Editing a minibinder against a bacterial sugar acetyltransferase

The target was the bacterial enzyme UDP-4-amino-4,6-dideoxy-alpha-D-N-acetyl-D-glucosamine N-acetyltransferase.

Target sequence: MKQIYIYGFSGHGQVVADVARSVGYDEIVFLDDASELKFSPDLPKFDIFIAIGNCKIRQMLQEKVRSAGFNVVNLIHPSAVISSSVKLGRGIAIMPNAVINANALICDGVILNSGSVTEHDCVVGEFAHICPKVALAGNVKVGKRAWIGIGSCVIQGKSIGDDTLIGAGSVIVKDIASNAKAYGNPCKVVSQI

Starting binder sequence: MTWDEIDERIVEFAGFDADMREYYREKIKKAYEKNGGDLTETQVLELMDALFEDAQAFFFENQ

Folding the sequences together gives this model.
């Protein structure tokens, strides 16, 4: 019997649970306030995954559970297509139908959400969230904790800075600085965050 | 958590995004008051995660 804690709430937690079942976890134990079981460092040390969409919150919780001695795992849906040369950190979610091409580096805590494409030589920084149907062209760099909104695309060679929020459906054709809120076609910075 | 502790979390996670800070404060204050003036850290993080998803609509509703 293969067991996993899912530390998370909402619909994302349910999607993550489906991925966990698809890779052979028989017993899924949710750790949230709606359940009878809350996180404690004294819990049995099953595998654990942080099923939180918000990048900063996911980072904090992953660091918390790792420091408590839990084994933070990757959850990769079997339908994902991943080049053998991709390098993966820990605590990564790769959702159904995601494509990750040659030499990409996917850092700790990243979410590559449903149907996203990460082309060759991309670097996706720690705890970034690549939302559903996002397309990153070759040699794109995504900063730590960046949120790339659903359906956005990034042309070859561009960088998105740390902690930047890209609104849904954006077309990124220039580098975007850290700590920005940006959206549109073409994508433009609208404020600092 | 006390309200001051909760507000520190709100500032930490919303950063310089004034709209997000005010959105979190408004919604979490209501939950805090409904829960007898106390929320656990997990409850606060759950609320902020859920509220972040709702706040994403802000980009589209102001177009």
């Amino acid at each position: 019997m293969k067991q996993i804690y899912i530390y998370g709430f909402s619909g994302h937690g349910q999607v993550v649970a489906d991925v966990a079942r698809s890779v052979g976890y028989d017993e899924i134990v949710f750790l949230d306030d709606a359940s009878e079981l809350k996180f404690s460092p004294d819990l049995p040390k099953f595998d654990i995954f942080i099923a939180i969409g918000n990048c900063k919150i996911r980072q904090m919780l992953q660091e918390k559970v790792r420091s408590a001695g839990f084994n933070v795992v990757n959850l990769i849906h079997p339908s994902a297509v991943i080049s053998s040369s991709v390098k993966l950190g820990r605590g990564i979610a790769i959702m159904p139908n995601a494509v990750i091409n040659a030499n990409a580096l996917i850092c700790d805590g990243v979410i590559l959400n449903s149907g996203s494409v990460t082309e060759h030589d991309c670097v996706v920084g720690e705890f970034a969230h690549i939302c559903p149907k996002v397309a990153l062209a070759g040699n794109v760099k995504v900063g730590k904790r960046a949120w790339i909104g659903i359906g956005s695309c990034v042309i070859q060679g561009k960088s998105i800075g740390d902690d930047t929020l890209i609104g849904a459906g954006s077309v990124i054709v220039k580098d975007i600085a850290s700590n920005a809120k940006a959206y549109g076609n073409p994508c433009k910075v609208v404020s600092q965050i | 958590m006390t309200w001051d502790e909760i507000d520190e979390r709100i500032v930490e996670f919303a950063g310089f995004d004034a709209d997000m800070r005010e959105y979190y404060r408004e919604k979490i204050k209501k939950a805090y008051e409904k829960n007898g003036g106390d929320l656990t850290e997990t409850q606060v993080l759950e609320l902020m995660d859920a509220l972040f998803e709702d706040a994403q609509a802000f980009f589209f509703e102001n177009q």

All structures and effects on binding described here came from a prediction model, not from laboratory measurement.

The first variant changed Phe13 to Ile in the binder's first helix, and the predicted effect was positive. Both side chains rested against Lys56, Ile57 and Met60 on a target helix. Two contacts appeared elsewhere, from binder Arg9 to target Met60 and from binder Phe52 to target Leu165. Isoleucine is hydrophobic like phenylalanine but more compact, which may have let the binder settle better. The edited design became the parent sequence.

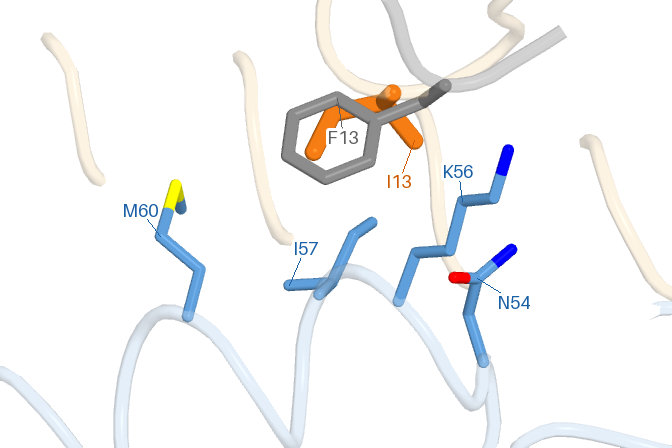
Phe13 to Ile near target Lys56, Ile57 and Met60, with the old side chain gray, the new one orange and target residues blue. Here and below, any dashes link polar atoms that lie close in one sampled model; the text goes by what most predictions agree on, which may be fewer bonds.

Changing Ile13 to Tyr had a strongly negative predicted effect. Isoleucine had sat against target Lys56, Ile57 and Met60, whereas with tyrosine the model could not place the binder reliably. Since phenylalanine had been tolerated, the likely problem was tyrosine's hydroxyl, which adds length and polarity at a largely hydrophobic contact. Ile13 stayed.

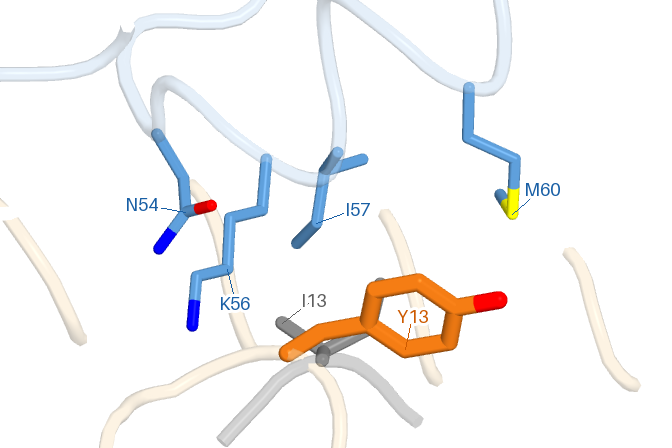
Ile13 to Tyr near target Lys56, Ile57 and Met60.

The next variant combined Phe52 to Leu, in the binder's third helix, with Gln63 to Asn at its tail. The predicted effect was sharply negative. Phe52 had lain against target Asn54, Trp147 and Leu165, and Gln63 against target Tyr183, but the variant had no dependable bound arrangement. Both replacements are smaller and may have fallen short of their partners, though either could have been responsible. Neither was kept.

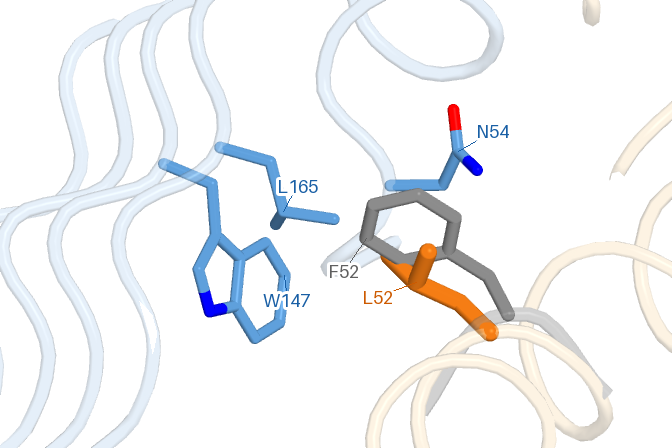
Phe52 to Leu near target Asn54, Trp147 and Leu165.

For Glu53 to Ala, also in the third helix, the predicted effect was neutral. The glutamate had leaned on target Trp147, while alanine made no consistent contact, and binder Phe52 lost touch with target Leu165. Those contacts apparently contributed little in this setting. The parent sequence was retained.

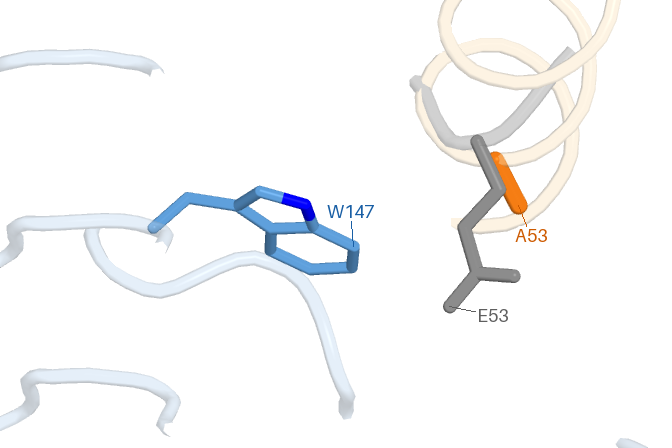
Glu53 to Ala near target Trp147.

Pairing Tyr24 to Asp in the second helix with Phe59 to Pro in the third gave a negative predicted effect, and the binder's position became uncertain. Tyr24 had only grazed target Asn54, while Phe59 had rested on target Lys181 and Val190. Proline removes that ring and disrupts helical hydrogen bonding, and aspartate could have unsettled the binder's own fold, so the cause was ambiguous. Both edits were dropped.

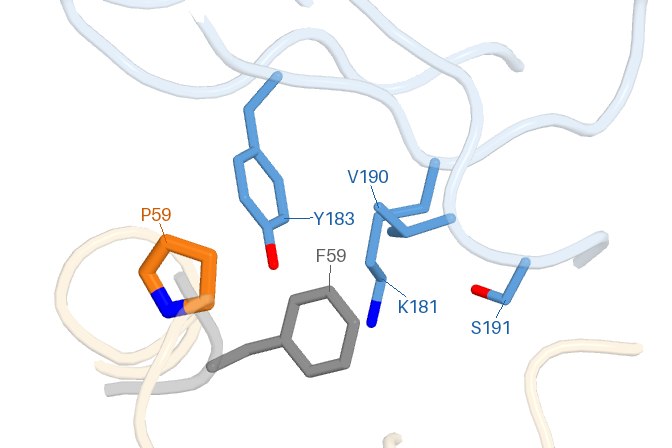
Phe59 to Pro near target Lys181, Tyr183, Val190 and Ser191.

With Phe16 to Gln, in the loop after the binder's first helix, the predicted effect was positive. Both residues merely brushed target Ile193, so the contacts did not explain the gain. A polar side chain may simply have suited a position so little covered by the target. Gln16 joined the parent sequence.

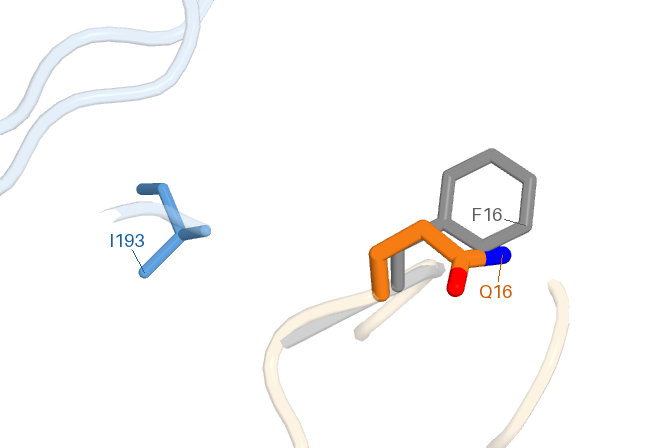
Phe16 to Gln near target Ile193.

Next door, Gly15 to Ile produced a large negative predicted effect. Glycine had made only glancing contact with target Lys56, and the isoleucine variant could not be docked with confidence. Glycine allows backbone angles that branched residues resist, so isoleucine may have distorted the loop or crowded the target. Gly15 remained.

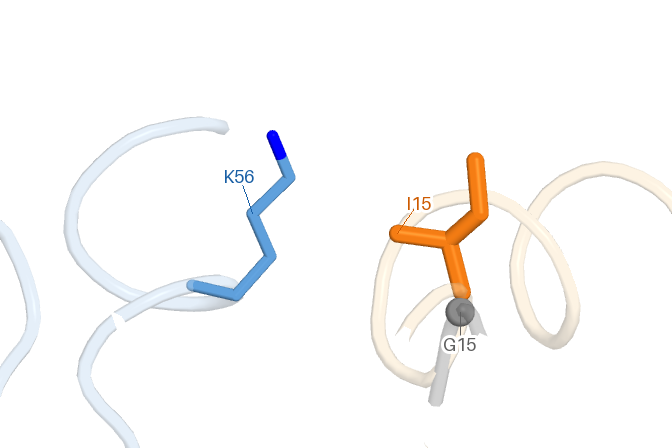
Gly15 to Ile near target Lys56.

Two edits in the third helix, Leu45 to Phe and Gln56 to Met, together had a positive predicted effect. Phe45 met the same target residues as leucine had: Ile57, Met60 and Leu61. Binder Met56 kept glutamine's contact with target Leu165 and also reached target Trp147, both natural partners for a flexible, nonpolar chain. Binder Glu46 and Asp49 gained contacts with target Gly8 and Gly53, respectively, while binder Arg9 left target Met60. This variant alone could not apportion the credit, and both edits were carried forward.

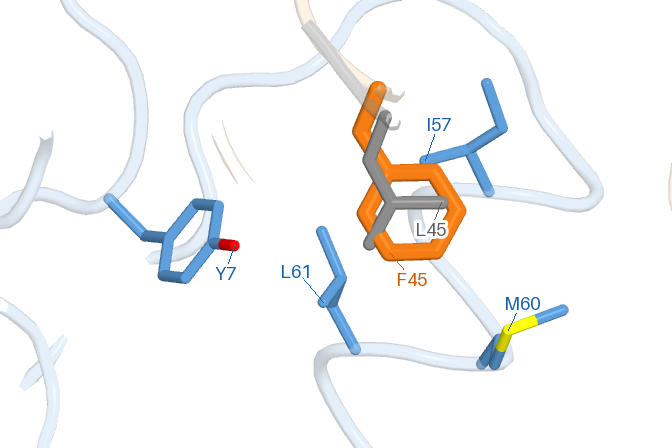
Leu45 to Phe near target Tyr7, Ile57, Met60 and Leu61.

Reverting binder Met56 to Gln was negative in its predicted effect. Glutamine still touched target Leu165 but lost Trp147, and a new contact between binder Thr42 and target Phe9 did not compensate. This single edit showed that methionine mattered to the prediction, probably because it suited those hydrophobic neighbours better than an amide did. Met56 was kept.

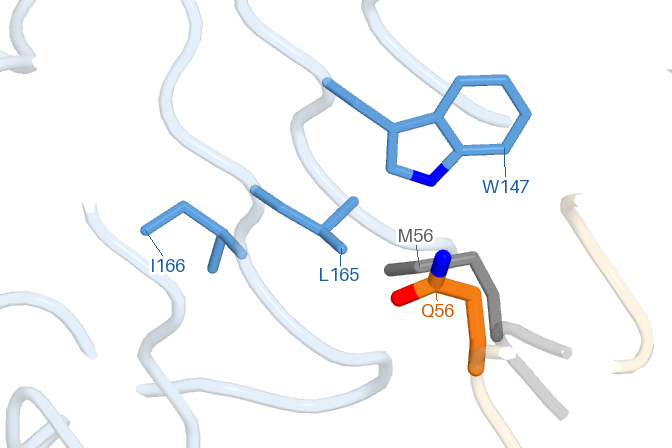
Met56 to Gln near target Trp147, Leu165 and Ile166.

The predicted effect of Phe52 to Trp together with Phe60 to Tyr, both in the third helix, was positive. Trp52 retained target Trp147 and Leu165 and added Asn54. Binder Phe60 had touched target Gly167 and Tyr183, whereas Tyr60 hydrogen-bonded to target Trp147 and nestled against the loop residues Gly149, Ile150, Gly167 and Ala168. Binder Gln63 also gained a hydrogen bond to the backbone of target Ala168, although binder Asp49 lost some contact with target Gly53. The broader ring and the added hydroxyl could each have helped, and both entered the parent sequence.

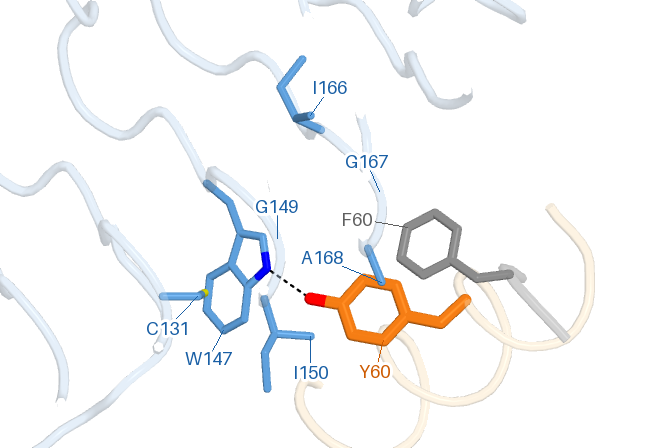
Phe60 to Tyr near target Trp147, Gly149, Ile150, Gly167 and Ala168.

Another variant joined Asp19 to Glu in the second helix with Leu47 to Tyr, Asp49 to Glu and Ala50 to Arg in the third, for a positive predicted effect. Glu49 preserved aspartate's contact with target Ile52 and its hydrogen bonds to the backbone of target Gly53 and Asn54, and the longer chain also reached target Phe9. Glu19 just reached target Lys181, while binder positions 47 and 50 had no lasting target contact before or after. Among other shifts, binder Phe45 gained target Phe9 and binder Trp52 lost target Leu165. Glu49 offered the most visible explanation, but it was not tested alone. All four edits were adopted.

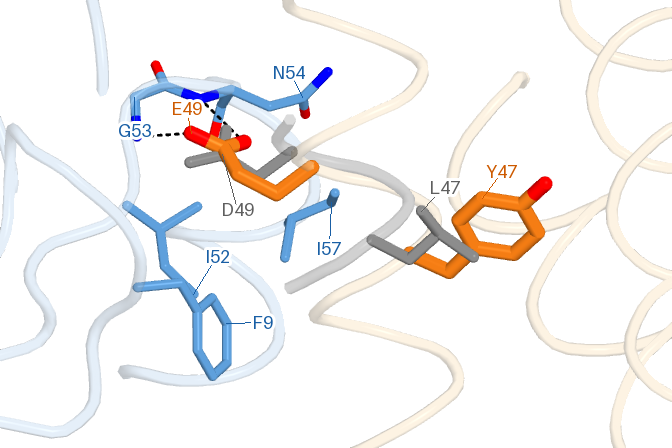
Asp49 to Glu and Leu47 to Tyr, with target Phe9, Ile52, Gly53, Asn54 and Ile57.

Gly36 to Asp in a binder loop, combined with Phe45 to Leu, gave an essentially neutral predicted effect. Neither residue at position 36 engaged the target. Leu45 held on to target Met60 and Leu61 but lost Phe9 and Ile57, while binder Ile13, Trp52 and Tyr60 picked up contacts. This suggested that either hydrophobic residue could serve at binder position 45. The parent sequence stood.

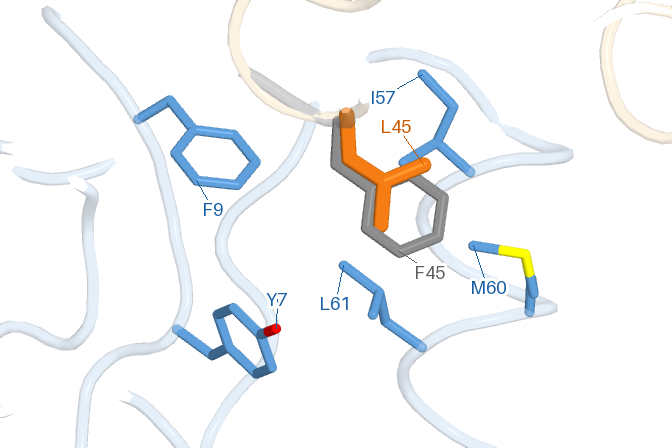
Phe45 to Leu near target Tyr7, Phe9, Ile57, Met60 and Leu61.

A strongly negative predicted effect followed from Glu19 to Asp plus Met48 to Lys, the latter in the third helix. Glu19 had been in marginal contact with target Lys181, and Met48 with target Ile57, and the variant yielded no trustworthy complex. Because earlier designs had tolerated Asp19, suspicion fell on Lys48, which may have put a charge among hydrophobic residues. Both edits were discarded.

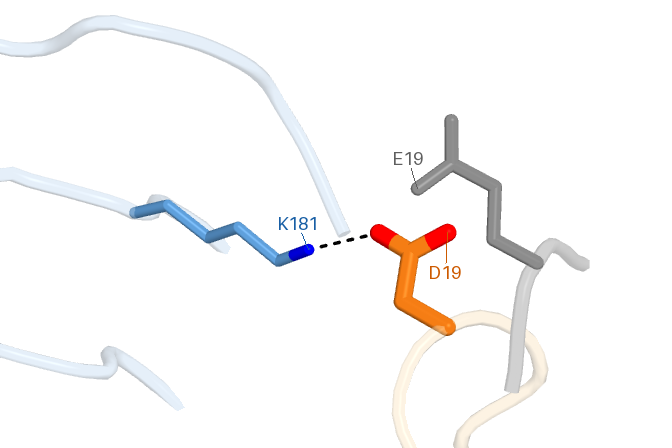
Glu19 to Asp near target Lys181.

When Glu46 to Ala was tried in the third helix, the predicted effect was negligible. Glutamate had touched target Phe9 and hydrogen-bonded to the backbone of target Asp33, but it also lay close to that residue's negative charge. Alanine touched both residues, and nearby contacts rearranged. Losing a hydrogen bond and relieving repulsion may have roughly cancelled. Glu46 stayed in place.

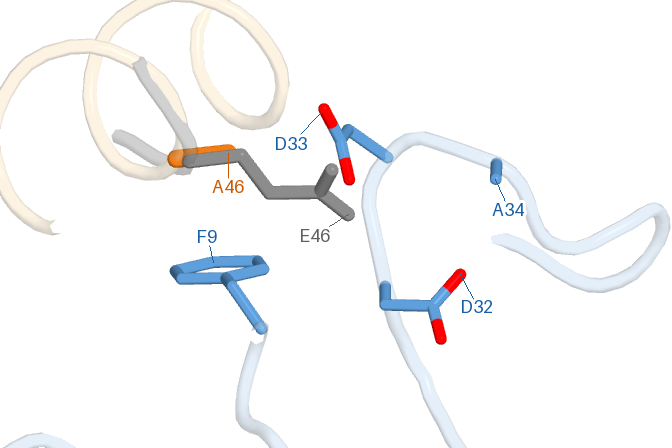
Glu46 to Ala near target Phe9, Asp32 and Asp33.

Changing Glu49 to Pro had a severely negative predicted effect. Glutamate had contacted target Phe9 and Ile52 and hydrogen-bonded to the backbone of target Gly53 and Asn54, but with proline no reliable binding arrangement emerged. Proline cannot reproduce those side-chain bonds and probably also bent the third helix. The edit was rejected.

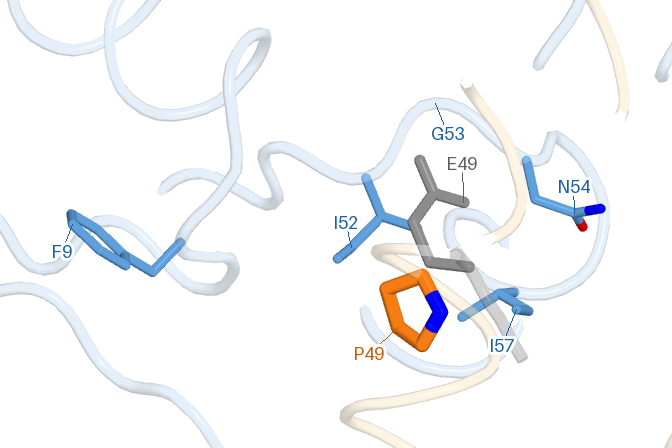
Glu49 to Pro near target Phe9, Ile52, Gly53 and Asn54.

The best design overall was the parent sequence carrying Ile13, Gln16, Glu19, Phe45, Tyr47, Glu49, Arg50, Trp52, Met56 and Tyr60. Its predicted binding was far better than that of the starting design, and its interface was modelled with confidence.

Final binder sequence: MTWDEIDERIVEIAGQDAEMREYYREKIKKAYEKNGGDLTETQVFEYMERLWEDAMAFFYENQ

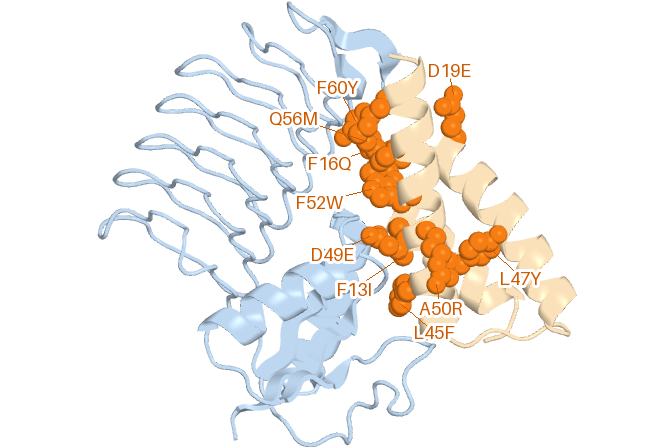
The final complex, with the target pale blue, the binder pale orange and side chains that differ from the start shown as orange spheres.

The predictions favored a binder whose third helix carried most of the interface. Against the target's Ile57, Met60 and Leu61, they favored hydrophobic side chains: compact isoleucine at binder position 13, and phenylalanine or leucine at 45. An acidic residue at binder position 49 consistently engaged the backbone of target Gly53 and Asn54, and binder Glu41 formed a salt bridge with target Lys64. Around target Trp147, Leu165 and Gly167, the preferred set was methionine at binder position 56 with aromatic rings at 52, 59 and 60, including a tyrosine at 60 able to hydrogen-bond.

Within the binder, glutamine was preferred to phenylalanine at position 16, and positions 46 and 53 tolerated alanine. The predictions argued against tyrosine at 13, isoleucine in place of Gly15, glutamine at 56 and proline in the third helix. Lysine at 48 and a smaller residue at 52 also looked worth avoiding, though each was tried only alongside another edit.